The target is an L,D-transpeptidase-like protein from Pseudomonadota.

Target sequence: MLAVLLAACSPLQSSSTRTPTIVDAPVSPGRADAILVEKGQRRLSLLQGGRVLKSYKVSLGRNPVGDKLEEGDGRTPEGDYFIDWRKPNSAYYKALHVSYPHRSDYYDAREAGRSPGGAIMIHGLPNKRPNATWMRNIDWTEGCIAVTNTEMDEIWRSVRDGTPIRIVP

Starting minibinder sequence: MDEFPKNPEALMYQFLKDYFVKYFFNDTEDDKKFLEKIIEELLEAYRKGLKKGNNSDFLKLYKKYIKEVDERLEKKIKQ

This is the structural model for those sequences.
Amino acid sequence: MLAVLLAACSPLQSSSTRTPTIVDAPVSPGRADAILVEKGQRRLSLLQGGRVLKSYKVSLGRNPVGDKLEEGDGRTPEGDYFIDWRKPNSAYYKALHVSYPHRSDYYDAREAGRSPGGAIMIHGLPNKRPNATWMRNIDWTEGCIAVTNTEMDEIWRSVRDGTPIRIVP
Amino acid sequence: MDEFPKNPEALMYQFLKDYFVKYFFNDTEDDKKFLEKIIEELLEAYRKGLKKGNNSDFLKLYKKYIKEVDERLEKKIKQ
């Protein structure tokens, strides 16, 4: 009697599938193709084809009026950017990085003898206060754009890296 | 905010153009040609990324060209 164990090379498959976040994205491809942040309205809108999919109330930097000029000024930048990378494990739940500073921000700050700063993100609440939804009513960041964690999950799933974002006064 | 461009490629073109052309004061023909080349290549990579559902090639190229533009502008400022 012949016992041939052709072990299926069952695809082992799963172990090397600690895949980049991008593999997870095709399961839920982003519906948003643009983000608009209206600082005066404290509003972030996800757009597709020029139509608003959903809008969220946001918190801005503690000095919310005016374009960011330098590190530490507490201002949220204004201008045209895009989401260039992301953090799945942020001190603020999850974060999408805005491509600040770009060229003009850098040189505006340099003319003033300052650093433009960096690490401007769309993110959730502090991990120490995940349920502090009252924070959405104040501008508490150093320039980032903050939402609640539930809202951040929606934005995270809807937005791909490379998505353009426009931030206006 | 009457009209937000409906096509994400057109929106990206507008952002790239505003970023590179409007802010860099491309005074020479060499600068204009350089910036036009960068924008064209970036937009093509973005278009391919939209078709693939993955913008990583665009983002890598963007990072490369930001460095090249930074270096070029730094040289002009030092003159």

All structures and outcomes described here are computed predictions that have not been verified by measurement.

## Step 1: G53S

Gly53, in a binder loop, makes a backbone hydrogen bond to target Arg160. What the G53S variant does to predicted binding is essentially nothing, so the starting design remains the parent sequence, the best so far and the basis for the next mutation. Ser53 only grazes Arg160, and binder Tyr23 gains contact with target Tyr107. The hydrogen bond appears to be dispensable.

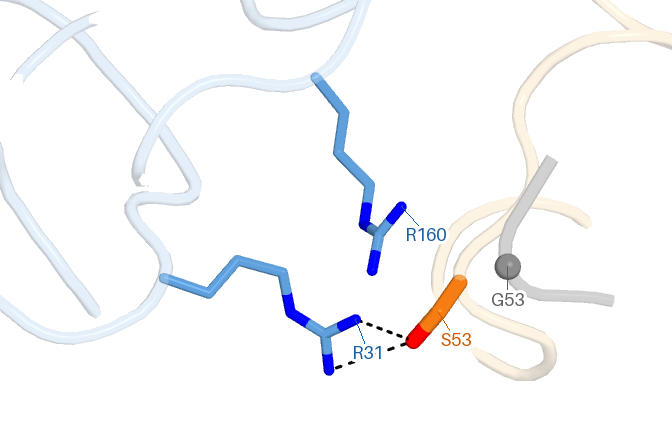
G53S beside target Arg31 and Arg160, with the old side chain in gray, the new one in orange and target residues in blue. The close-ups each come from a single predicted structure, whose polar contacts are dashed; only those that persist from model to model count as bonds in the text.

## Step 2: P5L

Pro5, in the binder's N-terminal loop, lightly brushes target Gly50. The P5L variant's engagement with the target is predicted to intensify, and it becomes the parent sequence.

Leu5 settles against target Leu36, Leu47 and Arg166, while binder Phe4 gives up those two leucines and target Ala34. Farther away, binder Phe15 reaches target Ser99 and binder Tyr23 reaches target Arg103. A flexible aliphatic side chain at position 5 probably covers the hydrophobic patch better than the neighboring ring does.

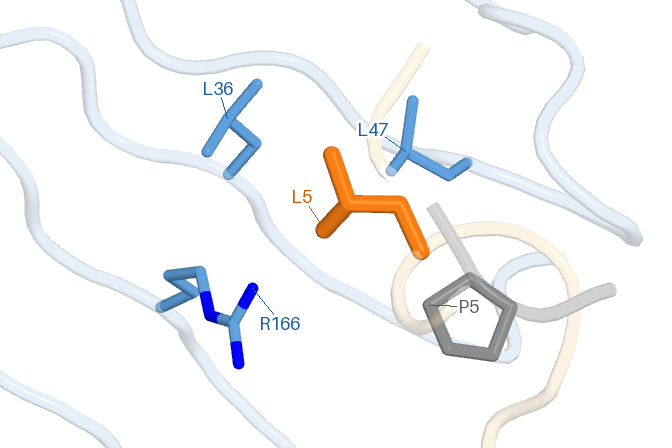
P5L with target Leu36, Leu47 and Arg166.

## Step 3: I77L

Ile77, in binder helix 3, has no steady target contact in the parent sequence. Variant I77L is predicted to be affinity-preserving and is not retained. Leu77 just skims target Arg110, so exchanging these similar side chains seems to alter little.

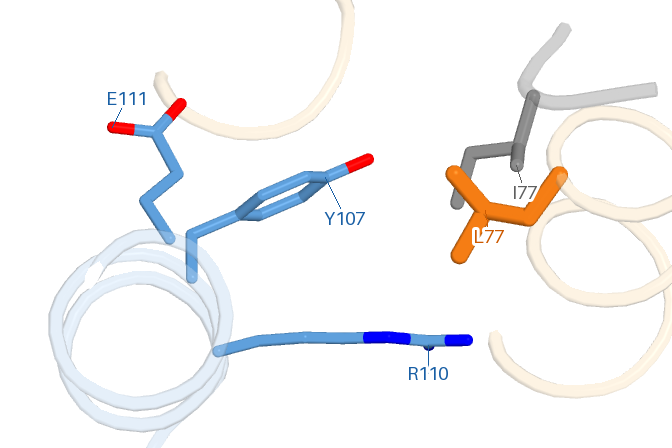
I77L near target Tyr107, Arg110 and Glu111.

## Step 4: Y23R

Tyr23, in binder helix 1, rests against target Arg103, Ser104 and Tyr107. In summary, Y23R is a predicted setback, and the parent sequence stands.

Arg23 keeps contact with Ser104 and Tyr107, leaves Arg103, and forms salt bridges with target Asp108 and Glu111. These ion pairs may not repay the cost of desolvating and ordering a long, charged side chain.

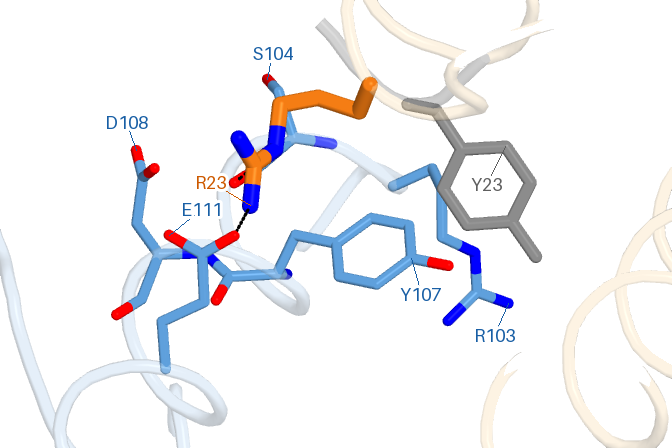
Y23R with target Arg103, Ser104, Tyr107, Asp108 and Glu111.

## Step 5: E74A

Glu74, in binder helix 3, has no persistent partner on the target at this stage. Carrying E74A, the binder is about unchanged in computed binding, and the mutation is set aside. Ala74 also lacks a partner, and binder Tyr23 loses contact with target Arg103 at no evident cost.

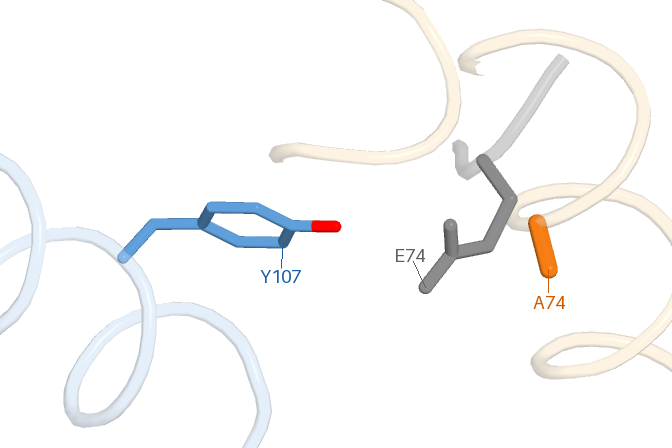
E74A near target Tyr107.

## Step 6: K6V

Lys6, in the binder's N-terminal loop, lies across target Gly49 and Gly50. Binding after K6V is predicted to be reduced, so lysine stays.

Val6 touches both glycines, but binder Leu5 loses target Arg166 and binder Leu73 loses target Tyr107. The β-branched valine may restrict the loop and shift how the binder sits.

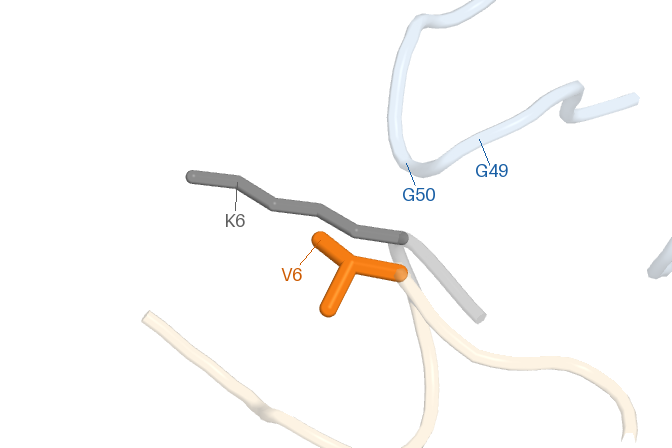
K6V against target Gly49 and Gly50.

## Step 7: P8K

Pro8, at the start of binder helix 1, nestles against target Asp33 and Pro164. What P8K does to predicted binding, relative to the parent sequence, is reduce it sharply, and it is dropped.

The variant cannot be placed reliably on the target, so its contacts are unknown. Proline plausibly supplies a compact, rigid helix start that lysine cannot replace, even with an aspartate nearby.

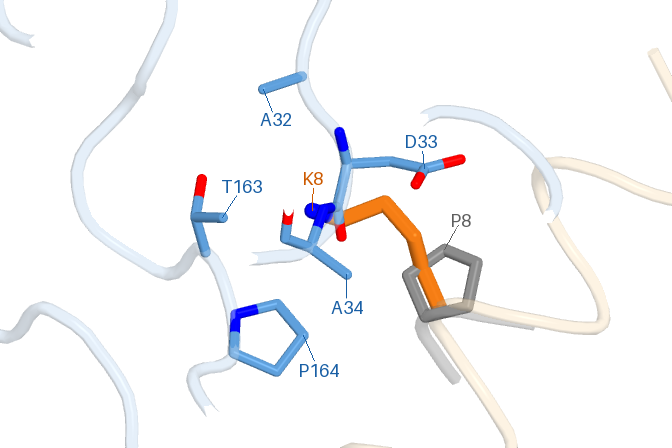
P8K, laid onto the parent sequence's pose, near target Asp33, Ala34 and Pro164.

## Step 8: F4W

Phe4, in the binder's N-terminal loop, now leans only on target Arg166. The F4W variant's engagement with the target is expected to fade, and the parent sequence is kept. No dependable bound arrangement emerges for Trp4, so contacts cannot explain the result, although the larger ring may be hard to accommodate.

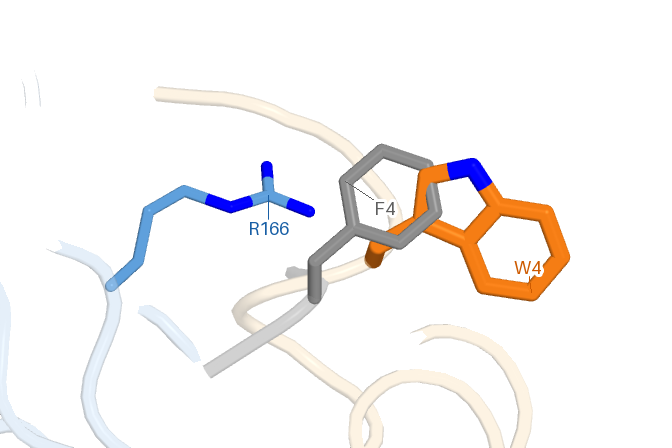
F4W beside target Arg166.

## Step 9: Y19A

Tyr19, in binder helix 1, presses against target His102 and Arg103. Variant Y19A is predicted to be strongly affinity-enhancing, making P5L/Y19A the parent sequence.

Ala19 has only glancing contact with those residues, and binder Tyr23 loses Arg103. However, binder Asp18 now meets His102 and forms a backbone hydrogen bond with target Ser104. The likely reading is that the tyrosine acts as a spacer, holding the helix away from the target. A residue can touch the target and still obstruct a better fit.

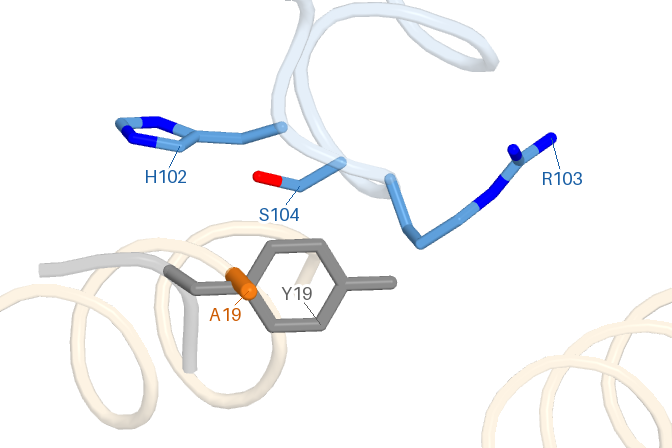
Y19A with target His102, Arg103 and Ser104.

## Step 10: D70H

Asp70, in binder helix 3, forms a salt bridge with target Arg103. The prediction for D70H amounts to a setback, and aspartate is kept.

His70 makes no lasting target contact. Binder Leu11 gains target Arg166 and binder Tyr23 regains Arg103, but these apparently cannot offset the loss of a negative charge facing the arginine.

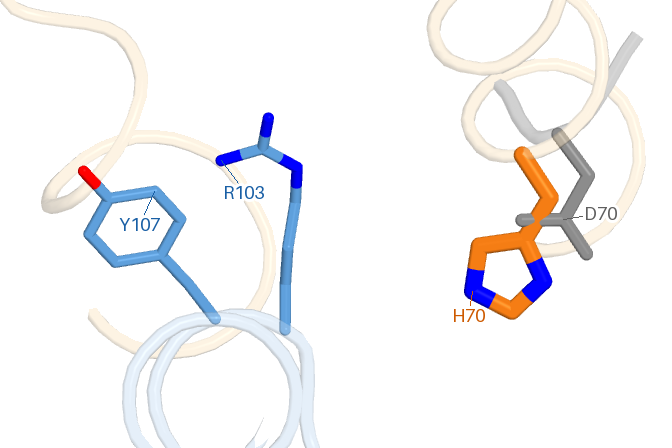
D70H near target Arg103 and Tyr107.

## Step 11: F4T

The ring of binder Phe4 still lies against target Arg166. Carrying F4T, the binder is improved in modelled binding, and F4T/P5L/Y19A becomes the parent sequence.

Thr4 hydrogen-bonds to Arg166. Binder Ala19 replaces Asp18 against target His102 and hydrogen-bonds through its backbone to target Ser104. With Leu5 covering the hydrophobic patch, a small polar residue seems to suit position 4 better than either phenylalanine or tryptophan.

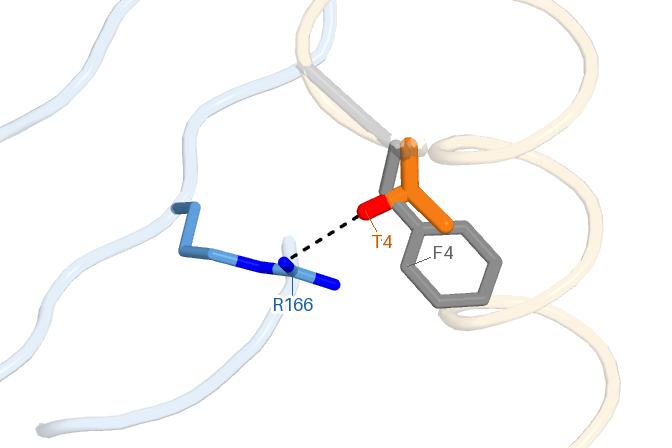
F4T beside target Arg166.

## Step 12: Y62F

Tyr62, in binder helix 3, sits against target Phe82. Computed binding after Y62F is reduced, and the mutation is discarded.

Phe62 still touches Phe82, so the local contact does not explain the decline. Binder Ala19 loses its hydrogen bonds to target Ser104 and binder Phe20 leaves target Arg103, although binder Leu11 and Asp18 gain contacts. The hydroxyl may help position helix 1 indirectly.

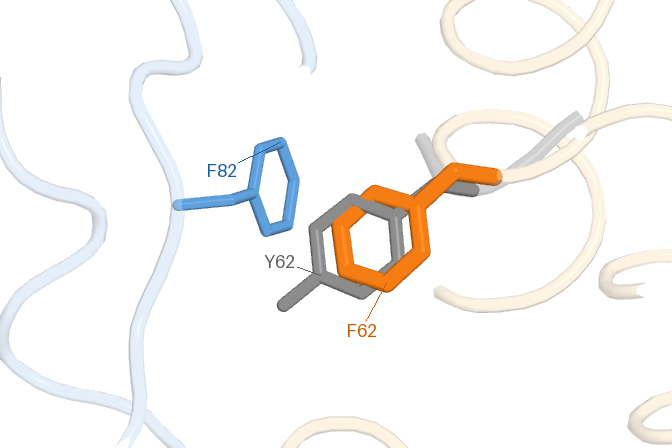
Y62F against target Phe82.

## Step 13: Y23A

Binder Tyr23 now contacts target Ser104, Tyr107 and Asp108, with hydrogen bonds to Asp108 and Glu111. The predicted effect of Y23A is to improve binding, and the mutation joins the parent sequence.

Ala23 retains only Ser104. Binder Lys22 loses its salt bridge with Asp108, and binder Ala19 loses part of its hydrogen bonding to Ser104 while keeping the backbone-to-backbone link. Binder Asp18 regains target His102. The contacts alone do not explain the gain, but together with Y23R it suggests that reaching the acidic pair costs a bulky side chain more than it returns.

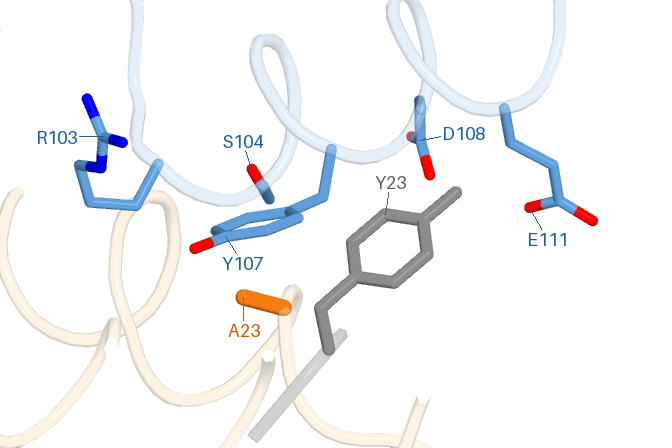
Y23A with target Arg103, Ser104, Tyr107, Asp108 and Glu111.

## Step 14: Y62A

This mutation removes the ring that binder Tyr62 holds against target Phe82. The Y62A variant's engagement with the target is predicted to fade greatly, so tyrosine stays.

Ala62 has no stable contact. The backbone link from binder Ala19 to target Ser104 disappears, binder Phe20 leaves target Arg103, and binder Ala23 shifts from Ser104 to Arg103. Taken with Y62F, this suggests that both ring and hydroxyl matter.

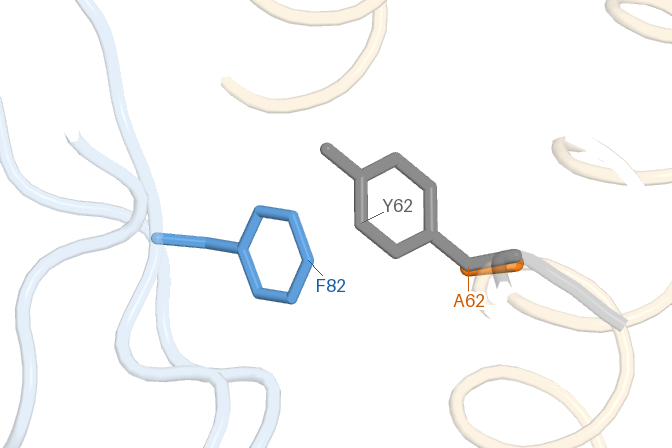
Y62A facing target Phe82.

## Step 15: F58V

Phe58, one turn earlier in binder helix 3, also abuts target Phe82. Variant F58V is computed to be severely affinity-lowering and is not carried forward.

Val58 makes no steady target contact. Binder Lys6, Pro8 and Ala19 lose interactions with target Gly49, Pro164 and Ser104, respectively, while binder Ala23 picks up target Arg103 and Tyr107. Valine probably leaves a gap in the aromatic cluster that unsettles the wider interface.

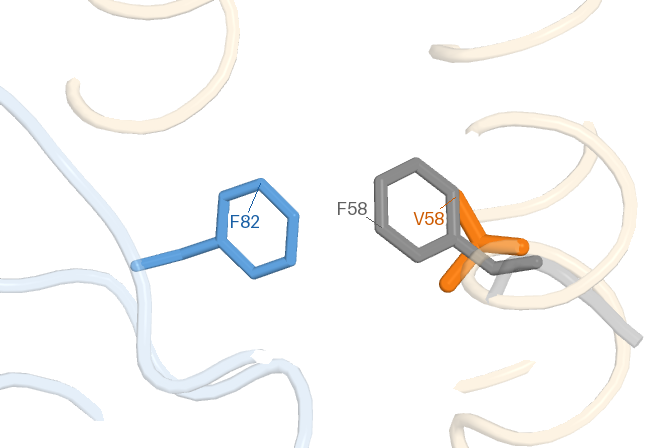
F58V facing target Phe82.

## Step 16: F15I

Phe15, in binder helix 1, spans target Asp80, Tyr81, Phe82, Ser99 and His102. After F15I, binding is expected to be reduced, and the parent sequence is kept.

Ile15 holds Asp80, Tyr81 and Phe82 and adds target Pro164, but misses Ser99 and His102. Binder Pro8, Gln14 and Asp18 also lose contacts, while binder Leu11 gains Asp80. Hydrophobicity alone seems insufficient without the reach of the flat ring.

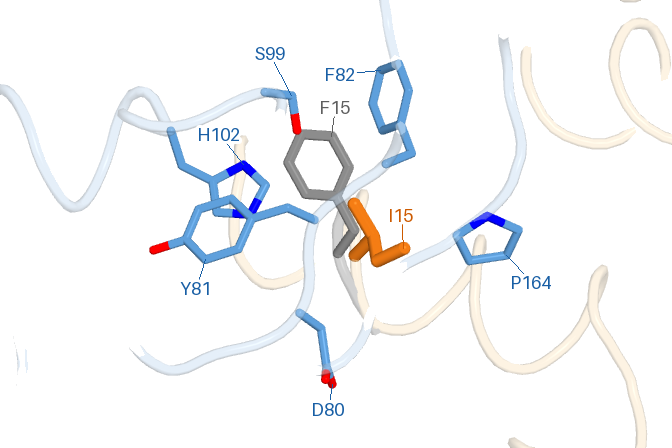
F15I among target Asp80, Tyr81, Phe82, Ser99, His102 and Pro164.

## What the predictions favor

The best design overall is F4T/P5L/Y19A/Y23A, which is predicted to bind far better than the starting design.

Final sequence: MDETLKNPEALMYQFLKDAFVKAFFNDTEDDKKFLEKIIEELLEAYRKGLKKGNNSDFLKLYKKYIKEVDERLEKKIKQ

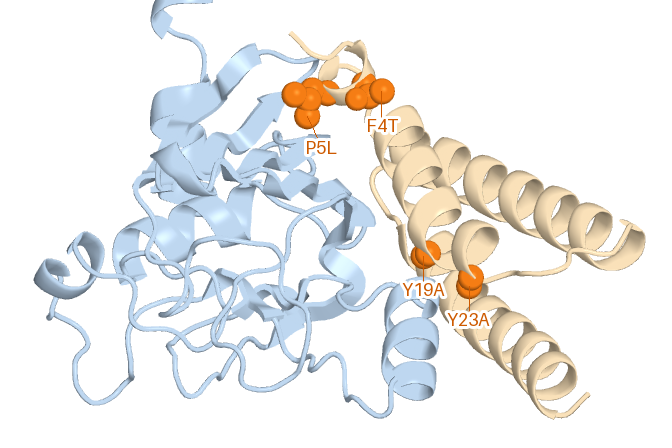
The final complex, with the target in pale blue, the binder in pale orange and the side chains that differ from the start as orange spheres.

The predictions favor an aromatic center, with binder Phe15, Phe58 and Tyr62 gathered around target Phe82. On one flank, they favor leucine at binder position 5 against target Leu36 and Leu47, and a small hydrogen-bonding residue at position 4 for target Arg166, with binder Lys6 and Pro8 preserved. On the other, they favor alanines at binder positions 19 and 23, beside target His102 to Ser104, and an acidic residue at position 70 opposite target Arg103. Binder positions 53, 74 and 77 tolerate the mutations tried.

The changes to avoid are trimming the central aromatics, even by Tyr62's hydroxyl, replacing Pro8 with lysine or Lys6 with valine, removing the charge at position 70, and placing bulky side chains at positions 4, 19 or 23, however attractive their contacts appear.